The target was a nuclease-related domain-containing protein from an unclassified Rathayibacter, possibly a single domain of it.

Target sequence: MDHLLLTRHGALIIEAKYWQGVVFDGVRPGTVHPSYGVLLDEDALPEAFAVQIAPGTVSRWTVRTHVEQHVPARQVRIQAARLKEHLALNGLPTPWFETAVLYSHPDVRTYAPGWQGTGAARTRILTGVDELTDALADLARRPGTTIGEDAWGELSGFLAGCGGHVEPVGPTRA

Starting minibinder sequence: MTLKEKIQKEASRIYNEKYGMKYVEFPNPEVTTKESKKHRKKVRKGLLKIMYPLAKEIMPEIKKEVKKLFKKLGIR

In silico complex, binder last:
Amino acid sequence: MDHLLLTRHGALIIEAKYWQGVVFDGVRPGTVHPSYGVLLDEDALPEAFAVQIAPGTVSRWTVRTHVEQHVPARQVRIQAARLKEHLALNGLPTPWFETAVLYSHPDVRTYAPGWQGTGAARTRILTGVDELTDALADLARRPGTTIGEDAWGELSGFLAGCGGHVEPVGPTRA
Amino acid sequence: MTLKEKIQKEASRIYNEKYGMKYVEFPNPEVTTKESKKHRKKVRKGLLKIMYPLAKEIMPEIKKEVKKLFKKLGIR
Repeated sequence: MDHLLLTRHGALIIEAKYWQGVVFDGVRPGTVHPSYGVLLDEDALPEAFAVQIAPGTVSRWTVRTHVEQHVPARQVRIQAARLKEHLALNGLPTPWFETAVLYSHPDVRTYAPGWQGTGAARTRILTGVDELTDALADLARRPGTTIGEDAWGELSGFLAGCGGHVEPVGPTRA
Repeated sequence: MTLKEKIQKEASRIYNEKYGMKYVEFPNPEVTTKESKKHRKKVRKGLLKIMYPLAKEIMPEIKKEVKKLFKKLGIR
């Protein structure tokens, strides 16, 4: 996982992809334009996939197909499950987790249905961080179980031990 | 300590206790080029830009409730 936005009520886990060109996440390229559809065997695509069509070297296009555990939405959900397991094994509360994939290259064009997966195993698909504003506000005000003061204090040390760089976010910058 | 300072101190305590937020960034071994590192820094800045305004939005709400409580308790 690249980024974690942690509140007392839950967490938003974000996998950022610096992919150039055109990205199709769960959207068959040919449905967007027939010219995209001829670049790959769309009938071979499973239900969950991500396809990148990018300029290659020497004026050729590169087509990269990601399936199974290589689908970015599945990667971030696996990372969330691992963090959840690590928290539980260390006696820390497991907050409500939400996941997102961010296709953040400034020139990328993304075709996606906004969500990948279903039910509790769904992941947001985004092209800009500002798309998370309402989701974060809702998460920060979510009713129900909150991370208590003792556990909240311990989380910074735990996440740093996992390799995280932790920055507390208050009303004014520290 | 003035009343204003007492309200600010208590509101900050409540914020940290009930609404505190943390931004966490993990190393990514796939981020190796100058361009990808610059991109990652831009994403970090963008995420913080949505987090800090939320914290500022919540604080006035907390201050209002602290003011009501202090008035009820006679704190001046």

All structures and binding effects described here were predicted by computation, not measured.

## Trial 1: E17D + Y52E

Of the starting design and the E17D + Y52E variant, the better predicted binder was the starting design, which remained the baseline, or best design so far. Y52, in the binder's second helix, had hydrogen-bonded to target E167 and lain against V169, G170 and R173. Glutamate, with no ring and the same charge as target E167, only grazed V169. In the first helix, D17 lost the backbone hydrogen bond that E17 had made to target R8. Either loss could have contributed.

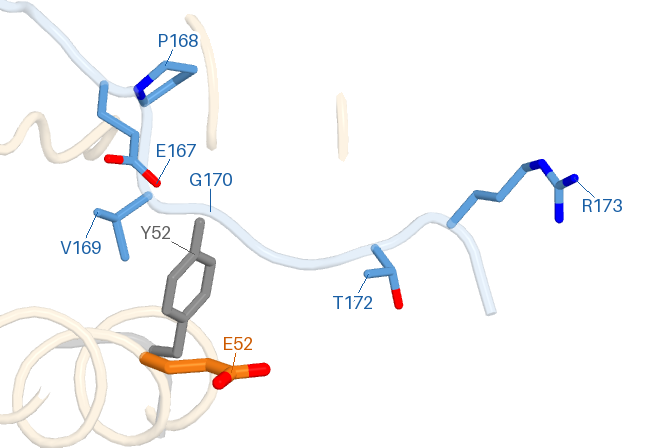
Y52E near target E167, V169, G170 and R173, with the old side chain gray, the new one orange and target residues blue. In every panel, a dashed line is a polar contact in that particular model; the text follows the consensus of the predictions, so the two can differ.

## Trial 2: Y15R + E35K

When Y15R + E35K was modeled, the stability of the complex was about the same, and the baseline stayed. In the first helix, Y15 had hydrogen-bonded to the backbone of target V169 and rested against G170 and P171. Arginine bonded to target T172 instead, while the binder lost backbone bonds to R8 and its N16 gained contacts with target P168 through G170. These changes may have offset one another. Binder position 35 only brushed target Y18, whichever charge it carried.

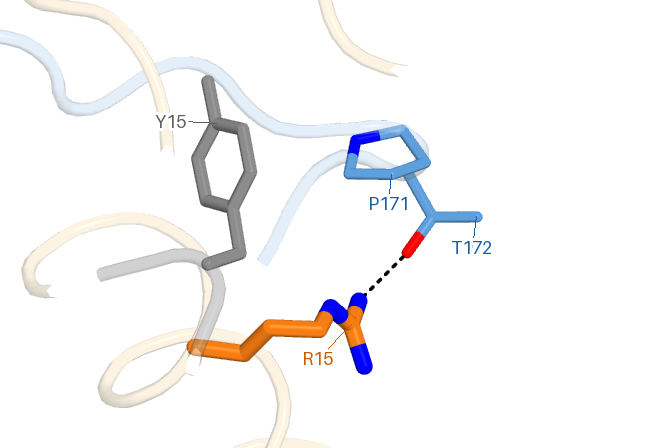
Y15R near target P171 and T172, with the old binder laid onto the new pose.

## Trial 3: L54A + A55V

Under L54A + A55V, the predicted interface became weaker. L54, in the second helix, had made a hydrophobic contact with target L136, whereas alanine held no steady contact. V55 added target V169 to the G170 contact of A55, but binder M21 lost its side-chain contact with V169. The gain apparently did not repay the losses.

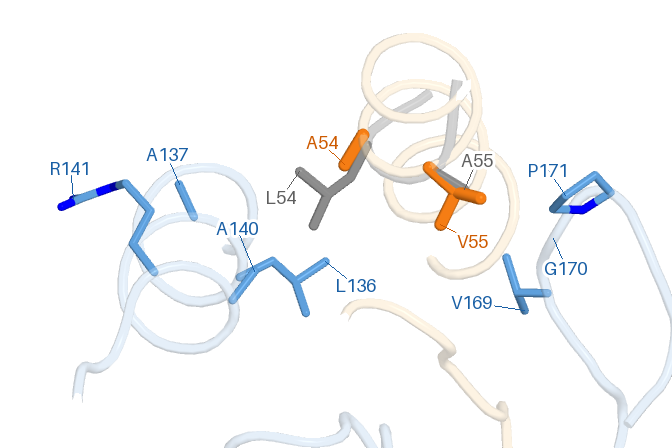
L54A and A55V near target L136, V169 and G170.

## Trial 4: H39M + L54W

H39M + L54W seemed to matter little for predicted binding and was not kept. In the second helix, M39 preserved histidine's contact with target Y18 and reached H105, but gave up the hydrogen bond to S104. W54 lay against target A137 and A140 instead of L136. Binder Y52 also lost its bond to target E167. Both sites appeared to tolerate a different hydrophobic side chain, unless opposing effects canceled.

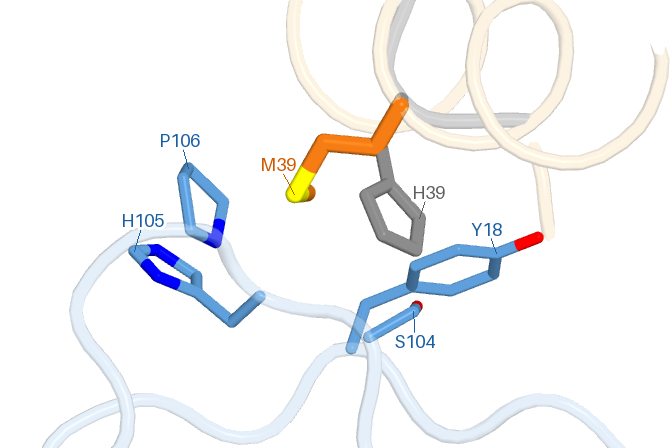
H39M near target Y18, S104 and H105.

## Trial 5: K22L + A55E

In the K22L + A55E variant, predicted recognition of the target improved, and this design became the baseline. Position 22 lies in the binder's strand, which pairs through its backbone with target strands on both sides. Lysine had touched target W152 and V166 and hydrogen-bonded to S156. Leucine gave up that bond but kept the backbone bond to target L6 and nestled among L6, W152, S156, V166 and P168. A branched, uncharged side chain plausibly suited this largely hydrophobic pocket better. E55 touched target P171 in place of G170, and its share of the gain was not isolated.

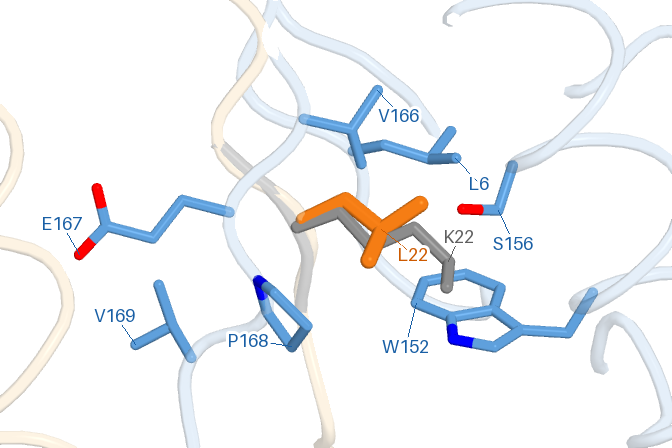
K22L among target L6, W152, S156, V166 and P168.

## Trial 6: M21E + E35P

On this prediction, M21E + E35P would make binding far weaker. No reliable bound arrangement emerged, so the new contacts were unknown. M21, in the binder's strand, had rested against target T7 and L136, a setting likely to penalize a charge. E35 had only skimmed target Q20 and H105, but proline could have distorted the binder's second helix.

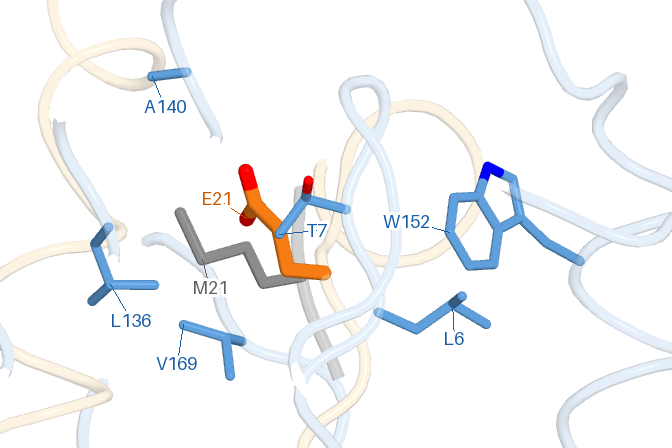
M21E near target T7, L136 and V169.

## Trial 7: V24E + N28Y

Between the baseline and V24E + N28Y, the baseline was by far the better predicted binder. The variant could not be placed on the target with confidence. V24, in the strand, had fitted among target L4, L159, G164 and V166, where burying a carboxylate would probably be costly. N28, in the following loop, had hydrogen-bonded to target D2, which a bulky tyrosine might not manage.

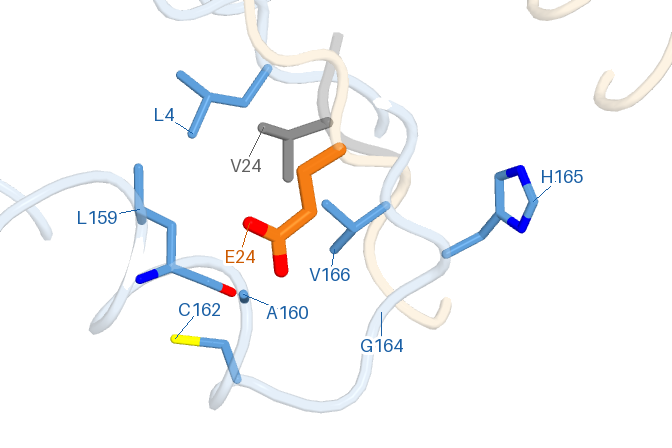
V24E among target L4, L159, G164 and V166.

## Trial 8: M21Q + N28S

With M21Q + N28S, the modeled complex was greatly destabilized. Serine preserved the loop's hydrogen bond to target D2. Q21 retained the backbone bond to target V169 and the contact with T7, but lost L136, as did binder M51. This pointed, without proof, to a need for hydrophobic character at position 21, even when the polar replacement was neutral and similar in length.

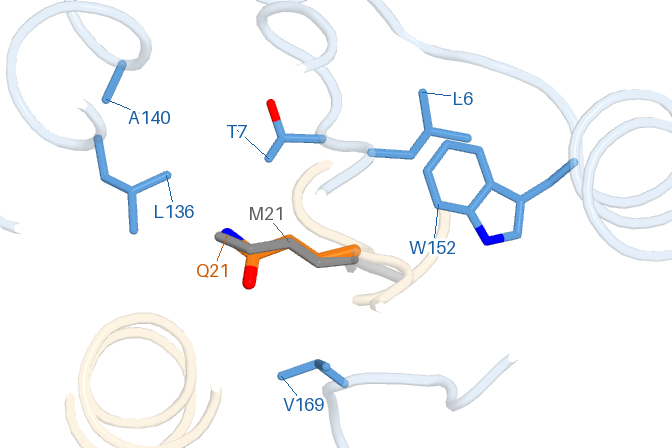
M21Q near target T7, L136 and V169.

## Trial 9: R13Q + K18L

Under R13Q + K18L, the computed interface became much weaker. Both residues sat in the first helix, where R13 had grazed target R173 and K18 had grazed R8, H9 and A140. Neither replacement made a lasting contact. Elsewhere, binder M21 lost target L136 while binder L54 gained it. The faint contacts at the substituted sites did not explain so large a decline.

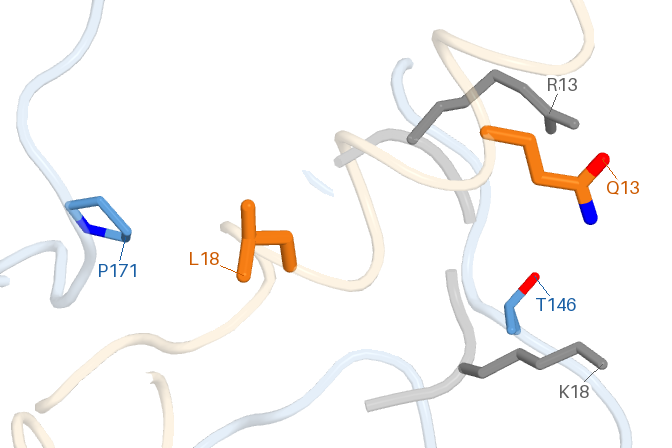
R13Q and K18L with target T146 and P171, the old binder laid onto the new pose.

## Trial 10: E25S + E57R

E25S + E57R seemed to hurt predicted binding. In the strand, S25 kept the backbone bond to target H165 but no longer touched H3. In the second helix, E57 had formed a salt bridge with target R141, and arginine put a positive charge beside that residue instead. Repulsion and reduced packing were both plausible causes.

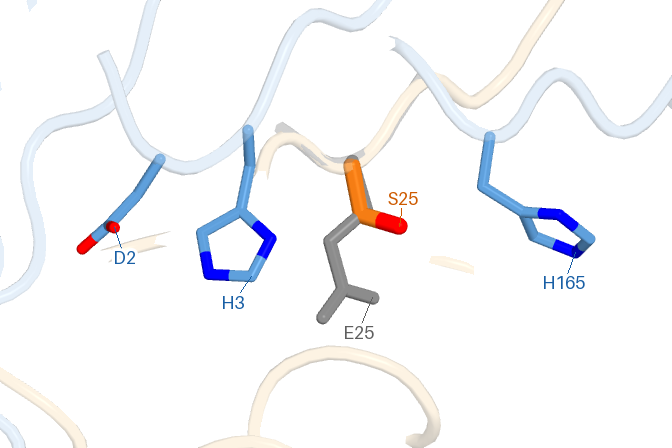
E25S near target H3 and H165.

## Trial 11: K18R + L48Q

In the K18R + L48Q variant, predicted recognition was far poorer than in the baseline. R18 remained peripheral, just brushing target R8. L48, in the second helix, had leaned against target E167, and glutamine hydrogen-bonded to it instead. Meanwhile binder Y23 lost its side-chain contact with that target residue, and binder F26 lost target L4. The new bond may have been a poor exchange for hydrophobic packing, though the size of the loss remained unexplained.

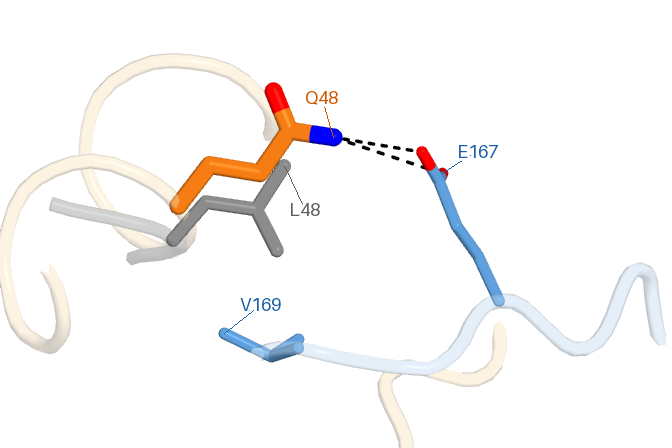
L48Q near target E167 and V169.

## Trial 12: G20E + E57W

According to the prediction, G20E + E57W would weaken binding. G20, in the loop before the strand, had made only glancing contacts. Glutamate gained a salt bridge with target R8 and a hydrogen bond to W152, but approached the like charge of E149. W57 lost the salt bridge to target R141 and found no stable partner. As in trial 10, removing that bridge accompanied a decline, although losing glycine's backbone freedom might also have mattered.

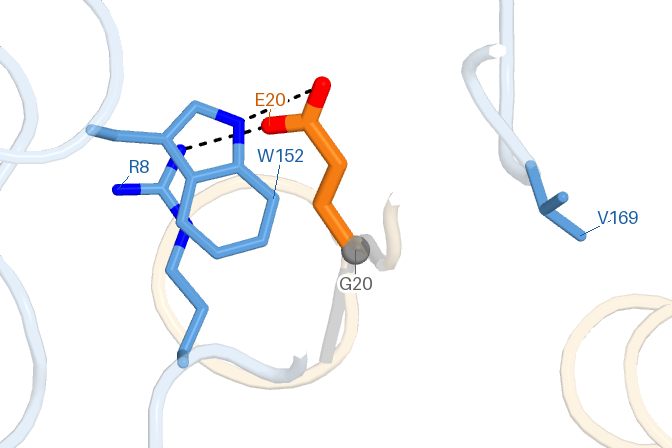
G20E near target R8 and W152.

## Trial 13: N16L + L22A

Of the baseline and the N16L + L22A variant, the baseline was expected to bind better. A22 kept the backbone bond to target L6, but among its pocket contacts only W152 survived. In the first helix, L16 retained the backbone bond to target R8 and lost asparagine's hydrogen bond and packing with P171. The result fitted the idea that the pocket at binder position 22 needed filling, although N16L could have shared the blame.

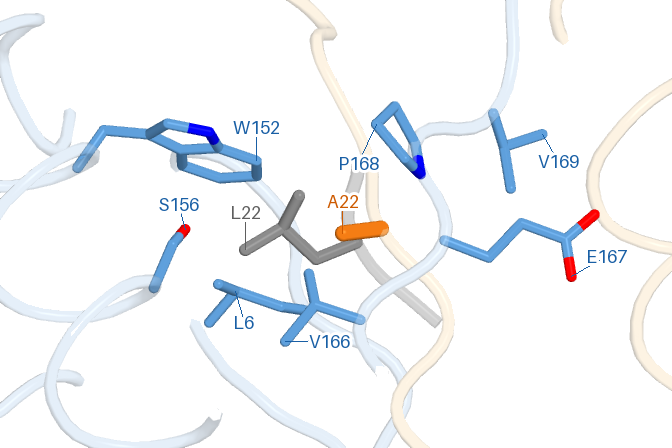
L22A among target L6, W152, V166 and P168.

## Trial 14: M21A + E55Q

When M21A + E55Q was modeled, the complex was strongly destabilized. Q55 kept target P171 and added a hydrogen bond to the backbone of G170. A21 held its backbone bond to target V169 and still touched T7, but fell short of L136. Binder Y23 also lost packing against target L5 and E167. Together with the glutamate and glutamine variants, this suggested that position 21 required both length and hydrophobicity.

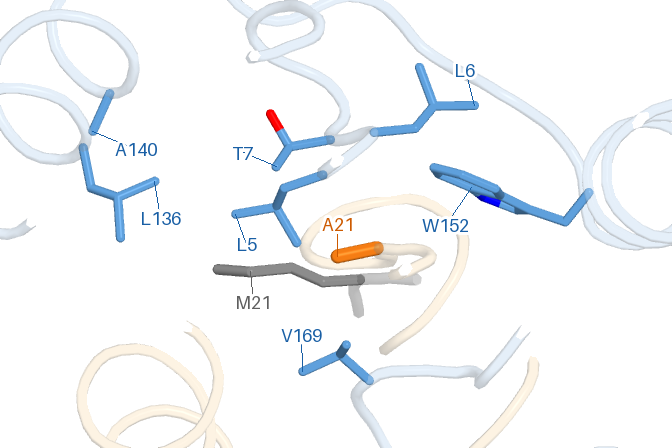
M21A near target L5, T7, L136 and V169.

## Trial 15: Y23K + H39F

Under Y23K + H39F, the predicted interface became far weaker, and no dependable bound structure was obtained. Y23, in the middle of the strand, had hydrogen-bonded to target H3 and covered L5 and E167. Lysine probably could not replace that broad aromatic surface. H39 had touched target Y18 and P106. Its earlier replacement by methionine had been tolerated, which cast more suspicion on Y23K without clearing phenylalanine.

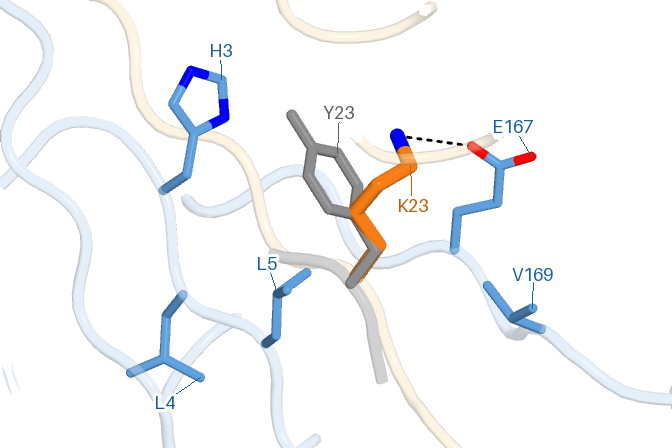
Y23K near target H3, L5 and E167.

## Trial 16: Y23F + E55Y

Y23F + E55Y appeared to harm predicted binding. F23 still lay against target H3 and L5 and kept the backbone bond to E167. Lacking the hydroxyl, it lost the hydrogen bond to H3, and its side chain also left E167. Y55 covered target G170 and P171, while binder M21 lost target T7 and L136. The decline was milder than in the lysine trial, consistent with roles for both the ring and the hydroxyl of Y23.

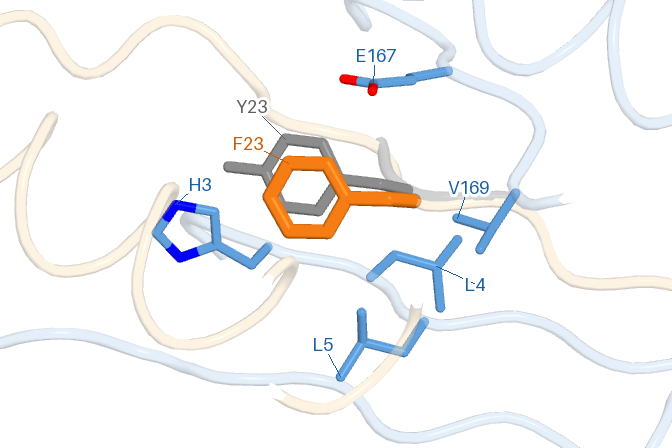
Y23F near target H3, L5 and E167.

## Trial 17: E25Y + E35M

In the E25Y + E35M variant, computed recognition fell far below that of the baseline. Y25 preserved glutamate's contact with target H3 and backbone bond to H165, and M35 settled against target Y18. Elsewhere, however, binder R40 lost its salt bridge to target D2, binder F26 lost target L4, and binder V43 lost target L102. The added bulk may have unsettled these neighbors, since the substituted residues' own contacts did not account for the drop.

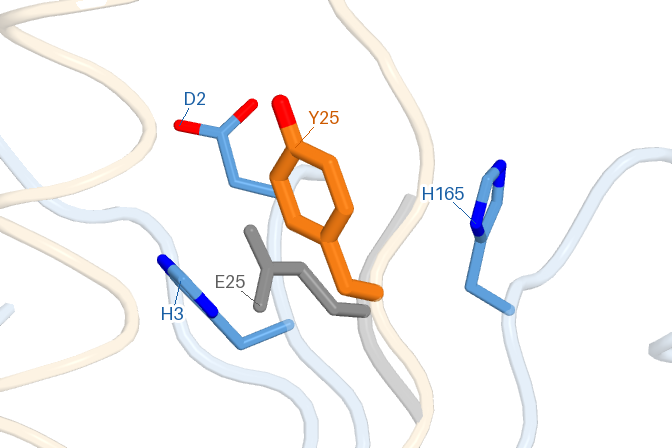
E25Y near target D2, H3 and H165.

## Trial 18: K18N + H39N

On this prediction, K18N + H39N would make binding stronger, and both substitutions were kept. N18 only brushed target R8 and H9. N39 preserved the contact with target Y18 and, leaving P106, hydrogen-bonded to both the backbone and the side chain of S104. Its compact amide seemed well matched to this polar loop. Binder E30 also gained a salt bridge with target K17, and binder S36 met target Y18. These contacts made H39N the likelier contributor, although neither substitution was tested alone.

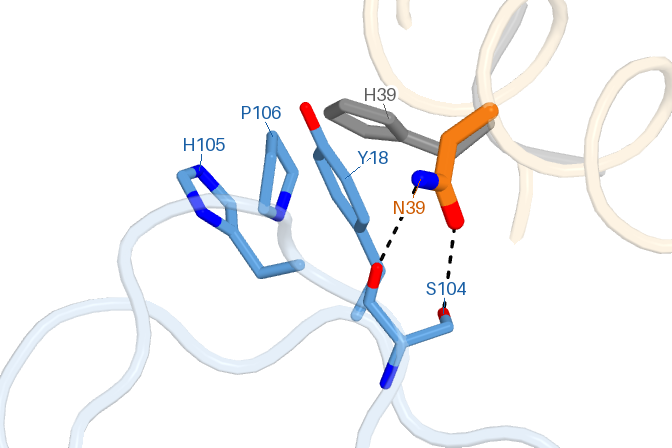
H39N near target Y18, S104 and P106.

## What the target favored

The best design carried K18N + K22L + H39N + A55E and was predicted to bind far better than the starting design.

Final sequence: MTLKEKIQKEASRIYNENYGMLYVEFPNPEVTTKESKKNRKKVRKGLLKIMYPLEKEIMPEIKKEVKKLFKKLGIR

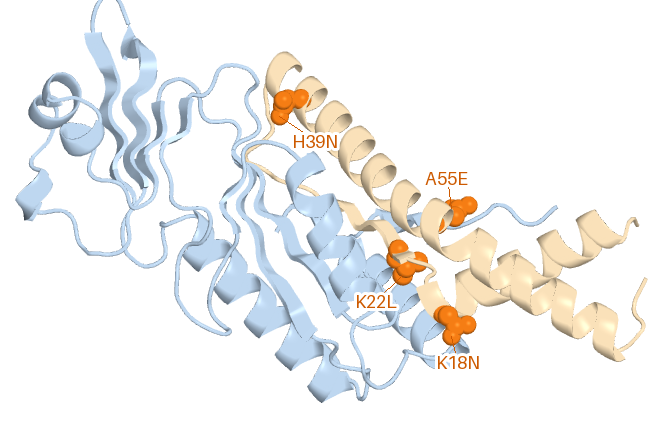
The whole final complex, with the target pale blue, the binder pale orange and the side chains that differ from the start as orange spheres.

Because substitutions came in pairs, preferences at single positions remained inferences. The predictions favored a binder strand, residues 21 to 26, whose backbone paired with target D2, L4 and L6 on one side and H165, E167 and V169 on the other. They favored a long hydrophobic side chain at 21 against target L136, leucine at 22 beside target W152, tyrosine at 23 bonding to target H3, and valine at 24 beside target L4 and L159.

In the binder's second helix, V43, L47, I50 and M51 supplied hydrophobic cover over target L102, L5, I14 and the helix bearing L136. Around this core, the favored designs had a small amide at 39 for target S104, arginine at 40 for target D2, leucine at 48 against target E167, and glutamate at 57 for target R141.

The predictions argued against charging the strand's hydrophobic positions, shortening the side chains at 21 or 22, replacing Y23 or E25, and removing the acid at 57. An added hydrogen bond or salt bridge did not reliably help when existing contacts were lost with it.